# Strand pairing and helix packing on a 3-oxoacyl-[acyl-carrier protein] reductase

An exposed β-strand flanked by helices poses a double chemical problem: its backbone needs hydrogen-bond partners, while the largely nonpolar surfaces beside it need side chains of complementary shape. Such a site was examined on 3-oxoacyl-[acyl-carrier protein] reductase from the Terrabacteria group, using a 94-residue minibinder. All structures, and all gains or losses in binding, were computed rather than measured.

Target sequence: MDTTTAHVNEMMKVNFMGVFHGMQAVIPHMKQQQKGSIINNVSVSSFAPIPHSSAYASTKAAVVAMSKAAATELGPLGIRVNMIHPGAIDTDMAKVTTSTSDSYEDVPLGRMGTPTEIAKAVAFLASDESSYCTGTELIVDGGMTLH

Starting binder: DDDDDDDRFNFFFFFFDDDDDDDDDEVSTYHILLKLPDGKIVVFNVTGTPADVIEFADELREALRRIFDADVDIAPGPPGSDGTYTRTVRVRDD

In silico complex, binder last:
Amino acid sequence: MDTTTAHVNEMMKVNFMGVFHGMQAVIPHMKQQQKGSIINNVSVSSFAPIPHSSAYASTKAAVVAMSKAAATELGPLGIRVNMIHPGAIDTDMAKVTTSTSDSYEDVPLGRMGTPTEIAKAVAFLASDESSYCTGTELIVDGGMTLH
Amino acid sequence: DDDDDDDRFNFFFFFFDDDDDDDDDEVSTYHILLKLPDGKIVVFNVTGTPADVIEFADELREALRRIFDADVDIAPGPPGSDGTYTRTVRVRDD
């Protein structure tokens, strides 16, 4: 029922500050090159579902806002910033933290996604195949969020 | 862009180095750093356990190899510029 301050702080540290630090580490080099692609994983499916989904939703929204602001600021420098929203992905972490009894029930494609399917989406956003994409949210969830 | 004119890919992983037991399934945010043949830097920020991140990195290597029709090596990244928060994880090297 109650989410502790420690749990909220950990979500913010891992999800938001982790993404911020990842961008901070690479932006100076990308600015020097006048090119780059930053891809942020917005999903926190690697955490167990948090009983108070408002905190989880807030951290997700914060990463989205930060990513879109970065896309706007860095676009003139040839740096793209995009996001991926994976759904239920069949990984060891998903089996530990998000294994709901019927994870396929609400997924239009009727299954969990695979790490390969997410990796292909990342590769697309990394490459010039997505050269006109910045600030975009690529949902790779088998249709799960349509409900 | 005056570094390598080679078409081969080089990329690195950066992880937070917290000195916890590597056998724990501790979740952290990891930074997968790629350097594409044209010198473009790409970073993918991913949250997960070390095992999940390593598995994902292997799948990413295969997807990149197919897209770019080239061999892709994953190598340990240098320590971060700060040195204190980056954990280097070796993904499978051939």

In the starting model, the binder's third strand paired with target Ser37, Ile39 and Asn41, and its second helix lay along target Pro115 to Ser127. Each variant was made from, and compared with, the best design so far, termed the baseline. Substitutions always refer to the binder.

## The face of the second helix

When Phe56Asp/Glu59Ser/Ala63Gly was introduced, predicted binding was greatly weakened, and no reliable complex emerged. Binder Phe56 had covered target Ile118, Ala119 and Val122, binder Glu59 had hydrogen-bonded to target Thr116, and binder Ala63 had met target Lys120. A carboxylate on a nonpolar patch and a helix-destabilizing glycine were both plausible liabilities.

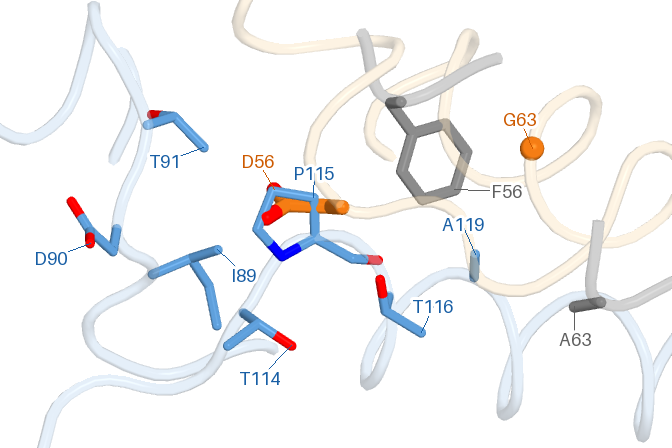
Phe56Asp and Ala63Gly, laid onto the baseline pose near target Pro115, Thr116 and Ala119, with old side chains gray, new ones orange and target residues blue. Each close-up shows one of several predicted models, with close polar atoms joined by dashes; the text counts only contacts that most of the models share.

Modelled binding after Asn45Phe/Leu60Ile/Phe68Tyr remained comparable, and the baseline was kept. Binder Phe45 preserved the backbone pairing but exchanged a hydrogen bond to target Asn40 for packing against target Gly22, Met23 and Ile38. The isoleucine no longer reached target Ala123, while the tyrosine still met target Ser127. Gains and losses may have cancelled.

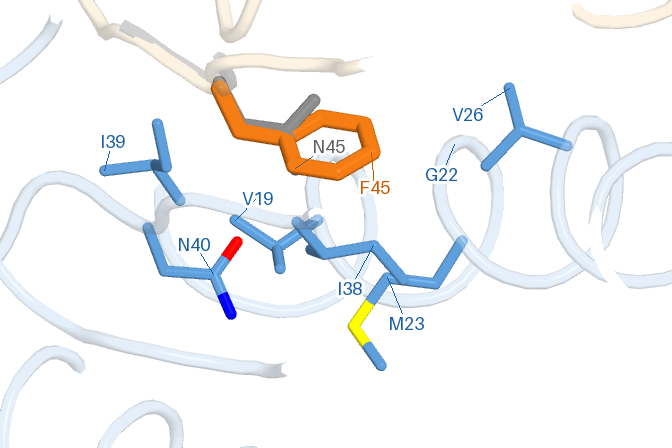
Asn45Phe among target Gly22, Met23, Ile38 and Asn40.

With Leu64Gln/Phe68Arg, the binder's predicted hold was far looser. The original side chains had rested against target Ala123 and Ser127, respectively, and the variant could not be placed with confidence. Polar replacements probably disrupted the hydrophobic face at this end of the helix.

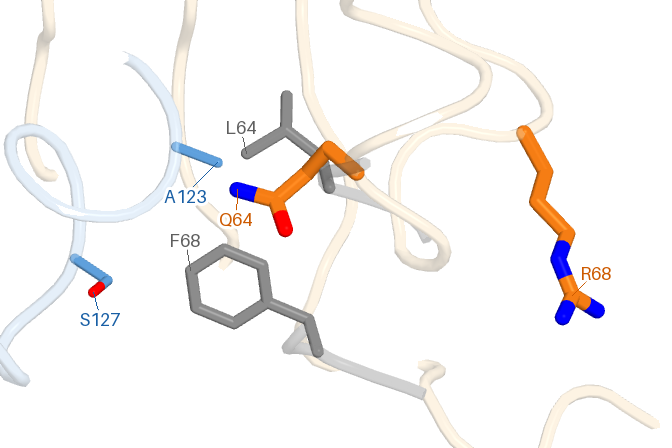
Leu64Gln and Phe68Arg beside target Ala123 and Ser127.

## The pairing strand

Benchmarked against the baseline, Lys40Phe/Phe44Leu/Thr47Ser ranked lower for predicted binding, with its placement uncertain. Binder Lys40 had formed a salt bridge with target Asp128, which phenylalanine cannot make. Leucine may also have covered target Ile39, Asn41 and Val122 less fully than binder Phe44 had. The threonine had made only marginal contact.

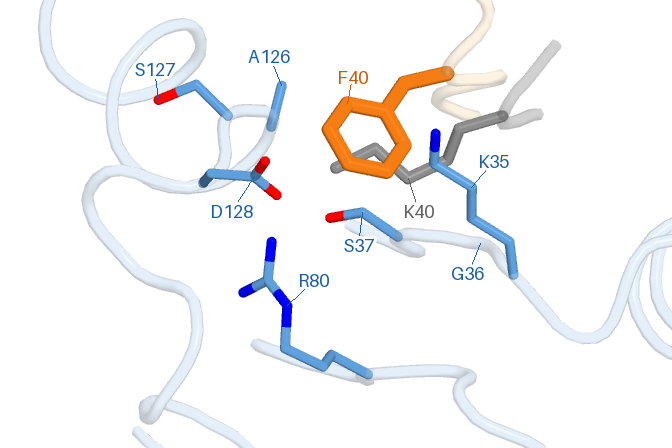
Lys40Phe near target Lys35, Arg80 and Asp128.

The substitutions Asp1His/Val42Ile impaired computed binding and left the complex ill defined. Binder Asp1 had no persistent contact, whereas binder Val42 had fitted against target Ser37 and Ala126. Crowding by the extra carbon of isoleucine was therefore the likelier cause, although it was not tested alone.

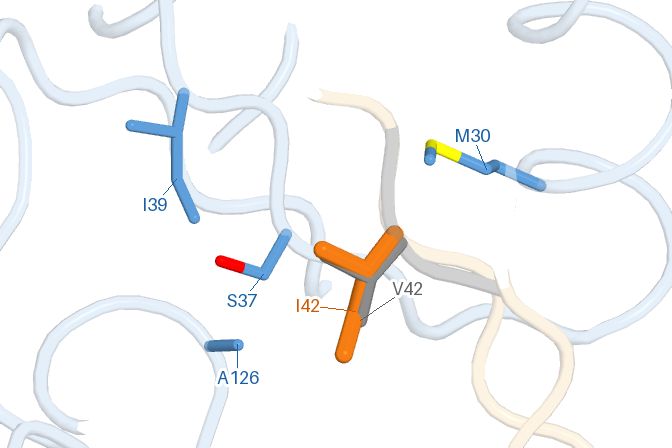
Val42Ile beside target Ser37, Ile39 and Ala126.

When Lys40Asp/Phe44Trp was introduced, predicted binding weakened sharply. No dependable structure resulted, but the earlier contacts suggested that aspartate would face the like charge of target Asp128, and that tryptophan might be too bulky against target Ile39 and Val122.

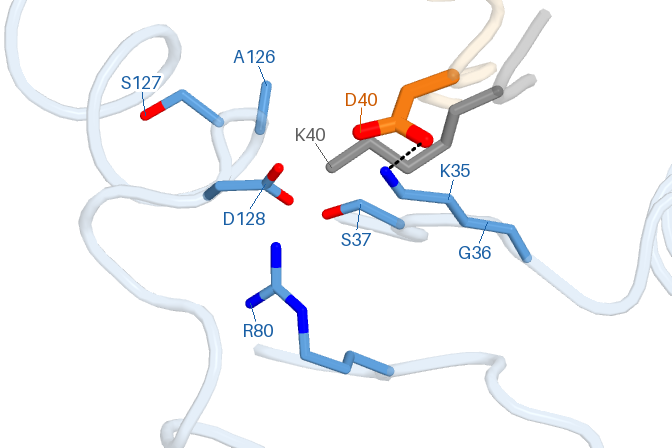
Lys40Asp near target Lys35, Arg80 and Asp128.

Modelled binding deteriorated after Asp1Gln/Lys40Pro/Glu59Arg, and the binder's position became uncertain. Proline cannot form the salt bridge to target Asp128 and generally distorts strands. Arginine reversed the charge of the side chain that had bonded to target Thr116. Either could have contributed.

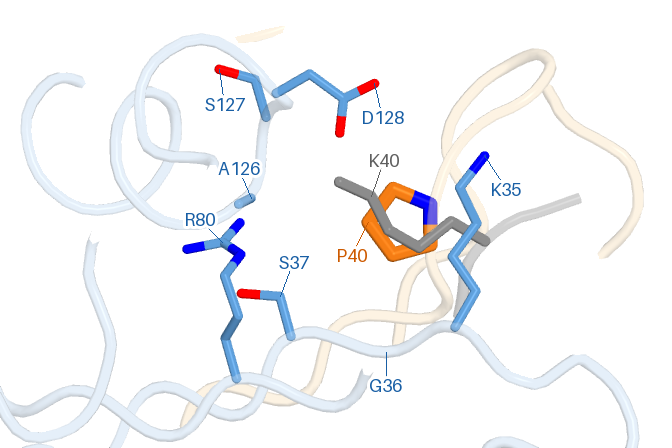
Lys40Pro near target Gly36, Ala126 and Asp128.

## Side chains on either side of the paired strands

With Ile41Leu/Phe68Thr, the predicted hold was tighter, and this variant became the baseline. Binder Leu41 kept the backbone bond to target Ser37 and the packing against target Met30 and Gln33, and also reached target His29. The threonine gave up contact with target Ser127, and binder Glu59 lost its contact with target Pro115. Leucine, which branches farther from the backbone, may have fitted the target helix better, but neither substitution was isolated.

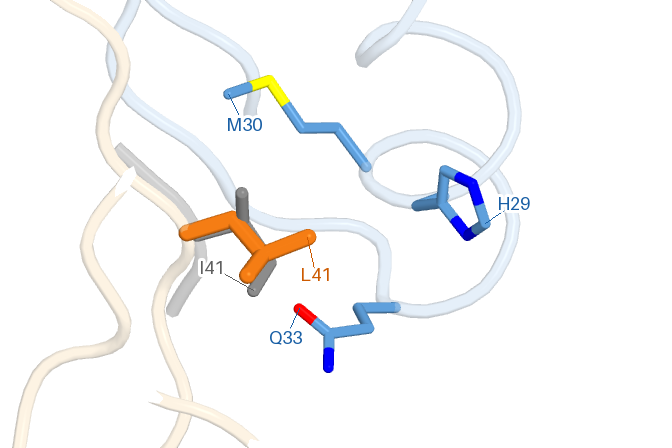
Ile41Leu against target His29, Met30 and Gln33.

Against this new baseline, Ser28Asn/Val42Phe/Ile67Thr ranked far lower for computed binding and gave no trustworthy complex. Binder Ser28 had only grazed target Val14, while binder Ile67 had supplied nonpolar contact with target Ala123. Threonine may have eroded that contact, and a ring at binder position 42 probably overfilled the space beside target Ala126.

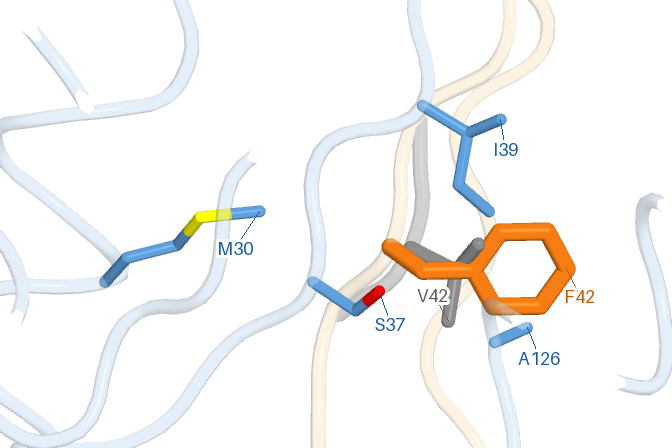
Val42Phe beside target Ser37, Ile39 and Ala126.

Changing the binder by Gly39Tyr/Val42Gln/Leu60Met severely impaired predicted binding, leaving its placement unresolved. The backbone of binder Gly39 had hydrogen-bonded to target Gln33, perhaps in a conformation unfavorable for tyrosine. Glutamine again enlarged binder position 42, and methionine replaced a leucine seated against target Val122 and Ala123.

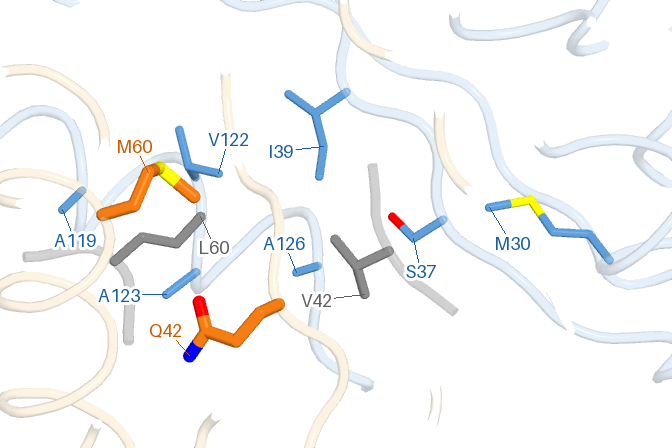
Val42Gln and Leu60Met, laid onto the baseline pose near target Ser37, Val122, Ala123 and Ala126.

When Leu41His/Glu59Gln was introduced, modelled binding weakened. Histidine formed hydrogen bonds with target His29 and Gln33 but lost contact with target Met30. Glutamine kept the hydrogen bond to target Thr116 without the accompanying packing. The added polar bonds apparently did not repay the lost packing, perhaps because they must compete with water.

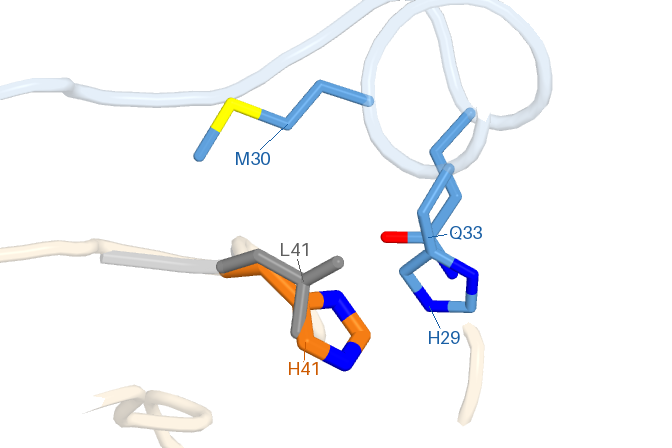
Leu41His against target His29, Met30 and Gln33.

Predicted binding after Gly48Val/Leu60Tyr deteriorated. The valine found no lasting partner, and the tyrosine retained target Val122 but lost target Ala123. The binder shifted, its Val46 gaining target Asn41 as its Phe56 left target Ala119, which suggested that the tyrosine ring was too large to sit between the helices.

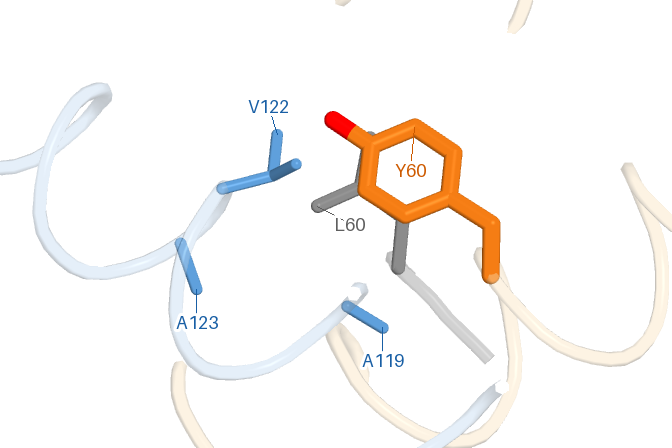
Leu60Tyr against target Ala119, Val122 and Ala123.

## The surface around target Gly22 and Val26

With His31Leu/Val43Ala, the computed hold was tighter, and both substitutions were carried forward. Binder His31 had hydrogen-bonded to the backbone of target Gly18 and touched target Gly22, whereas leucine lay against target Val26. Binder Ala43 lost target Ile38 but kept target Val26 and the strand pairing. Binder Thr29 and Asn45 both gained contact with target Val19, and the asparagine also met target Gly22. Reduced bulk may have let the sheet settle closer to this helix.

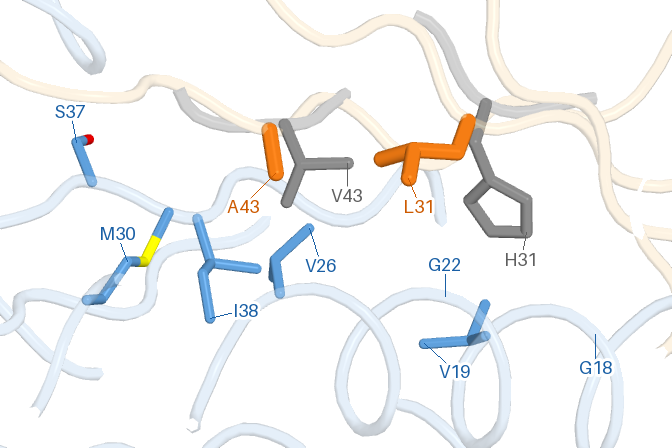
Val43Ala and His31Leu near target Val19, Gly22, Val26 and Ile38.

Compared with that baseline, Leu41Lys/Ala43Arg/Phe44Met ranked far lower for predicted binding. Lysine lost target Met30, and methionine lost target Asn41 and Ile84. Arginine added hydrogen bonds to target Asn40 and the backbone of target Val19, yet binder Thr29 lost its contacts with target Val14, Gly18 and Val19. The long arginine may have wedged the neighboring strand away, and new contacts between binder Asp52 and target Thr91 evidently did not compensate.

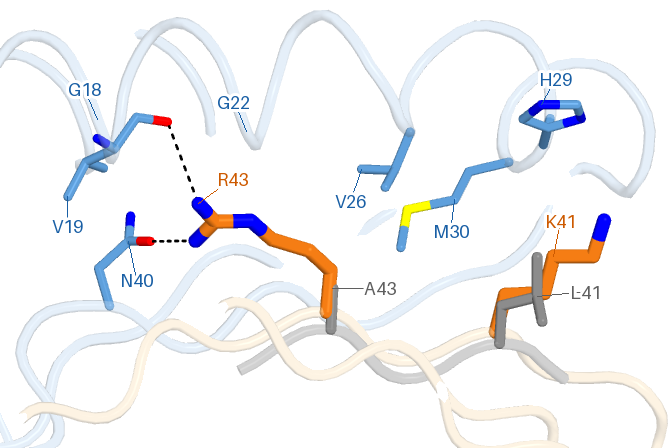
Ala43Arg and Leu41Lys near target Val19, Val26, Met30 and Asn40.

## The ends of the second helix

The substitutions Asp52Ser/Phe56Leu/Thr68Tyr enhanced predicted binding and entered the baseline. Binder Tyr68 restored contact with target Ser127 and hydrogen-bonded to the backbone of target Asp128. Binder Leu56 kept target Ile118 while exchanging target Ala119 and Val122 for Pro115, and the serine only brushed target Thr91. Elsewhere, binder Glu55 and Pro78 reached target Pro115 and Ala25, respectively. The tyrosine's hydrogen bond may have helped, but the same residue had appeared in an earlier neutral variant, and credit could not be assigned.

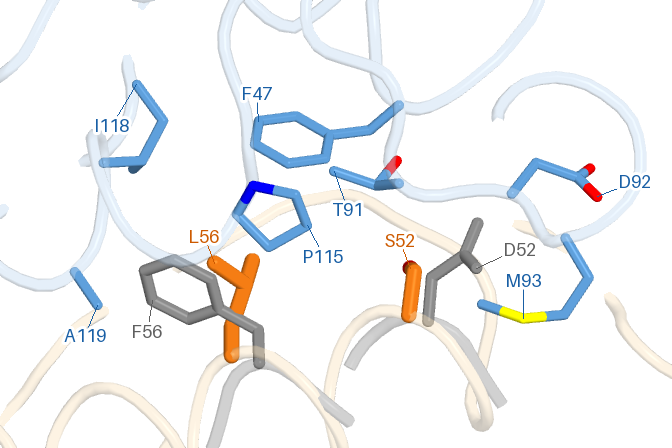
Phe56Leu and Asp52Ser near target Thr91, Pro115 and Ile118.

When Ser52Glu/Ile74Leu was introduced, modelled binding was essentially unchanged, and the baseline stood. Binder position 52 traded a glancing contact with target Thr91 for one with target Ser45, and neither side chain at binder position 74 engaged the target steadily. Both positions appeared peripheral.

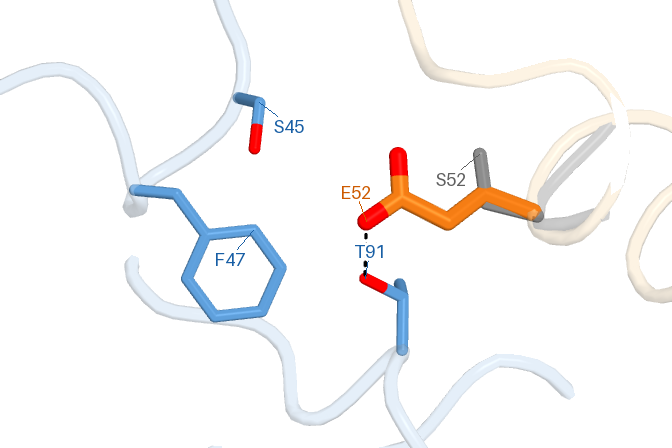
Ser52Glu near target Ser45, Phe47 and Thr91.

## The interface as a whole

The best design carried His31Leu/Ile41Leu/Val43Ala/Asp52Ser/Phe56Leu/Phe68Tyr relative to the start. It was predicted to bind far better than the starting binder, with a confidently modelled interface.

Final binder: DDDDDDDRFNFFFFFFDDDDDDDDDEVSTYLILLKLPDGKLVAFNVTGTPASVIELADELREALRRIYDADVDIAPGPPGSDGTYTRTVRVRDD

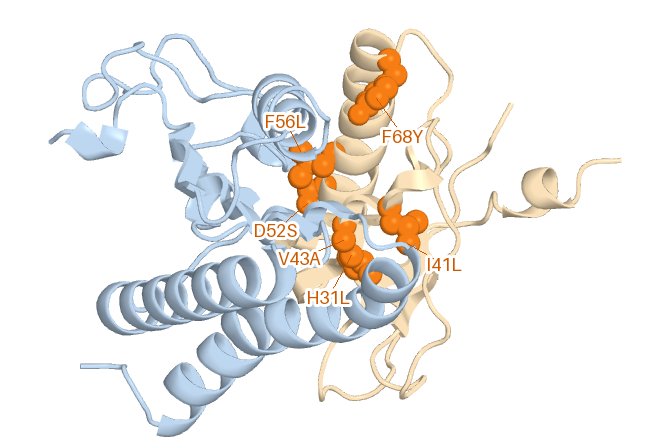
The final complex, with the target pale blue, the binder pale orange and side chains that differ from the start shown as orange spheres.

Because substitutions always came in groups, preferences at single positions remained inferences. The predictions favored a binder strand whose residues 41, 43 and 45 paired with the backbone of target Ser37, Ile39 and Asn41. On one face, they favored binder Leu41 against target Met30, with a small Ala43 and a nonpolar Leu31 against target Val26. On the other, they favored binder Lys40 beside target Asp128, a compact valine at position 42, and phenylalanine at position 44 over target Ile39 and Val122.

Along the binder helix, the predictions favored aliphatic side chains at positions 56, 60, 64 and 67, glutamate at 59 beside target Thr116, and tyrosine at 68 beside target Ser127. They disfavored variants that placed charged or polar groups on the nonpolar contacts, removed the binder's Lys40, enlarged its position 42, or put arginine at its position 43 or tyrosine at 60. Extra hydrogen bonds did not rescue predicted binding in variants that gave up packing against target Met30.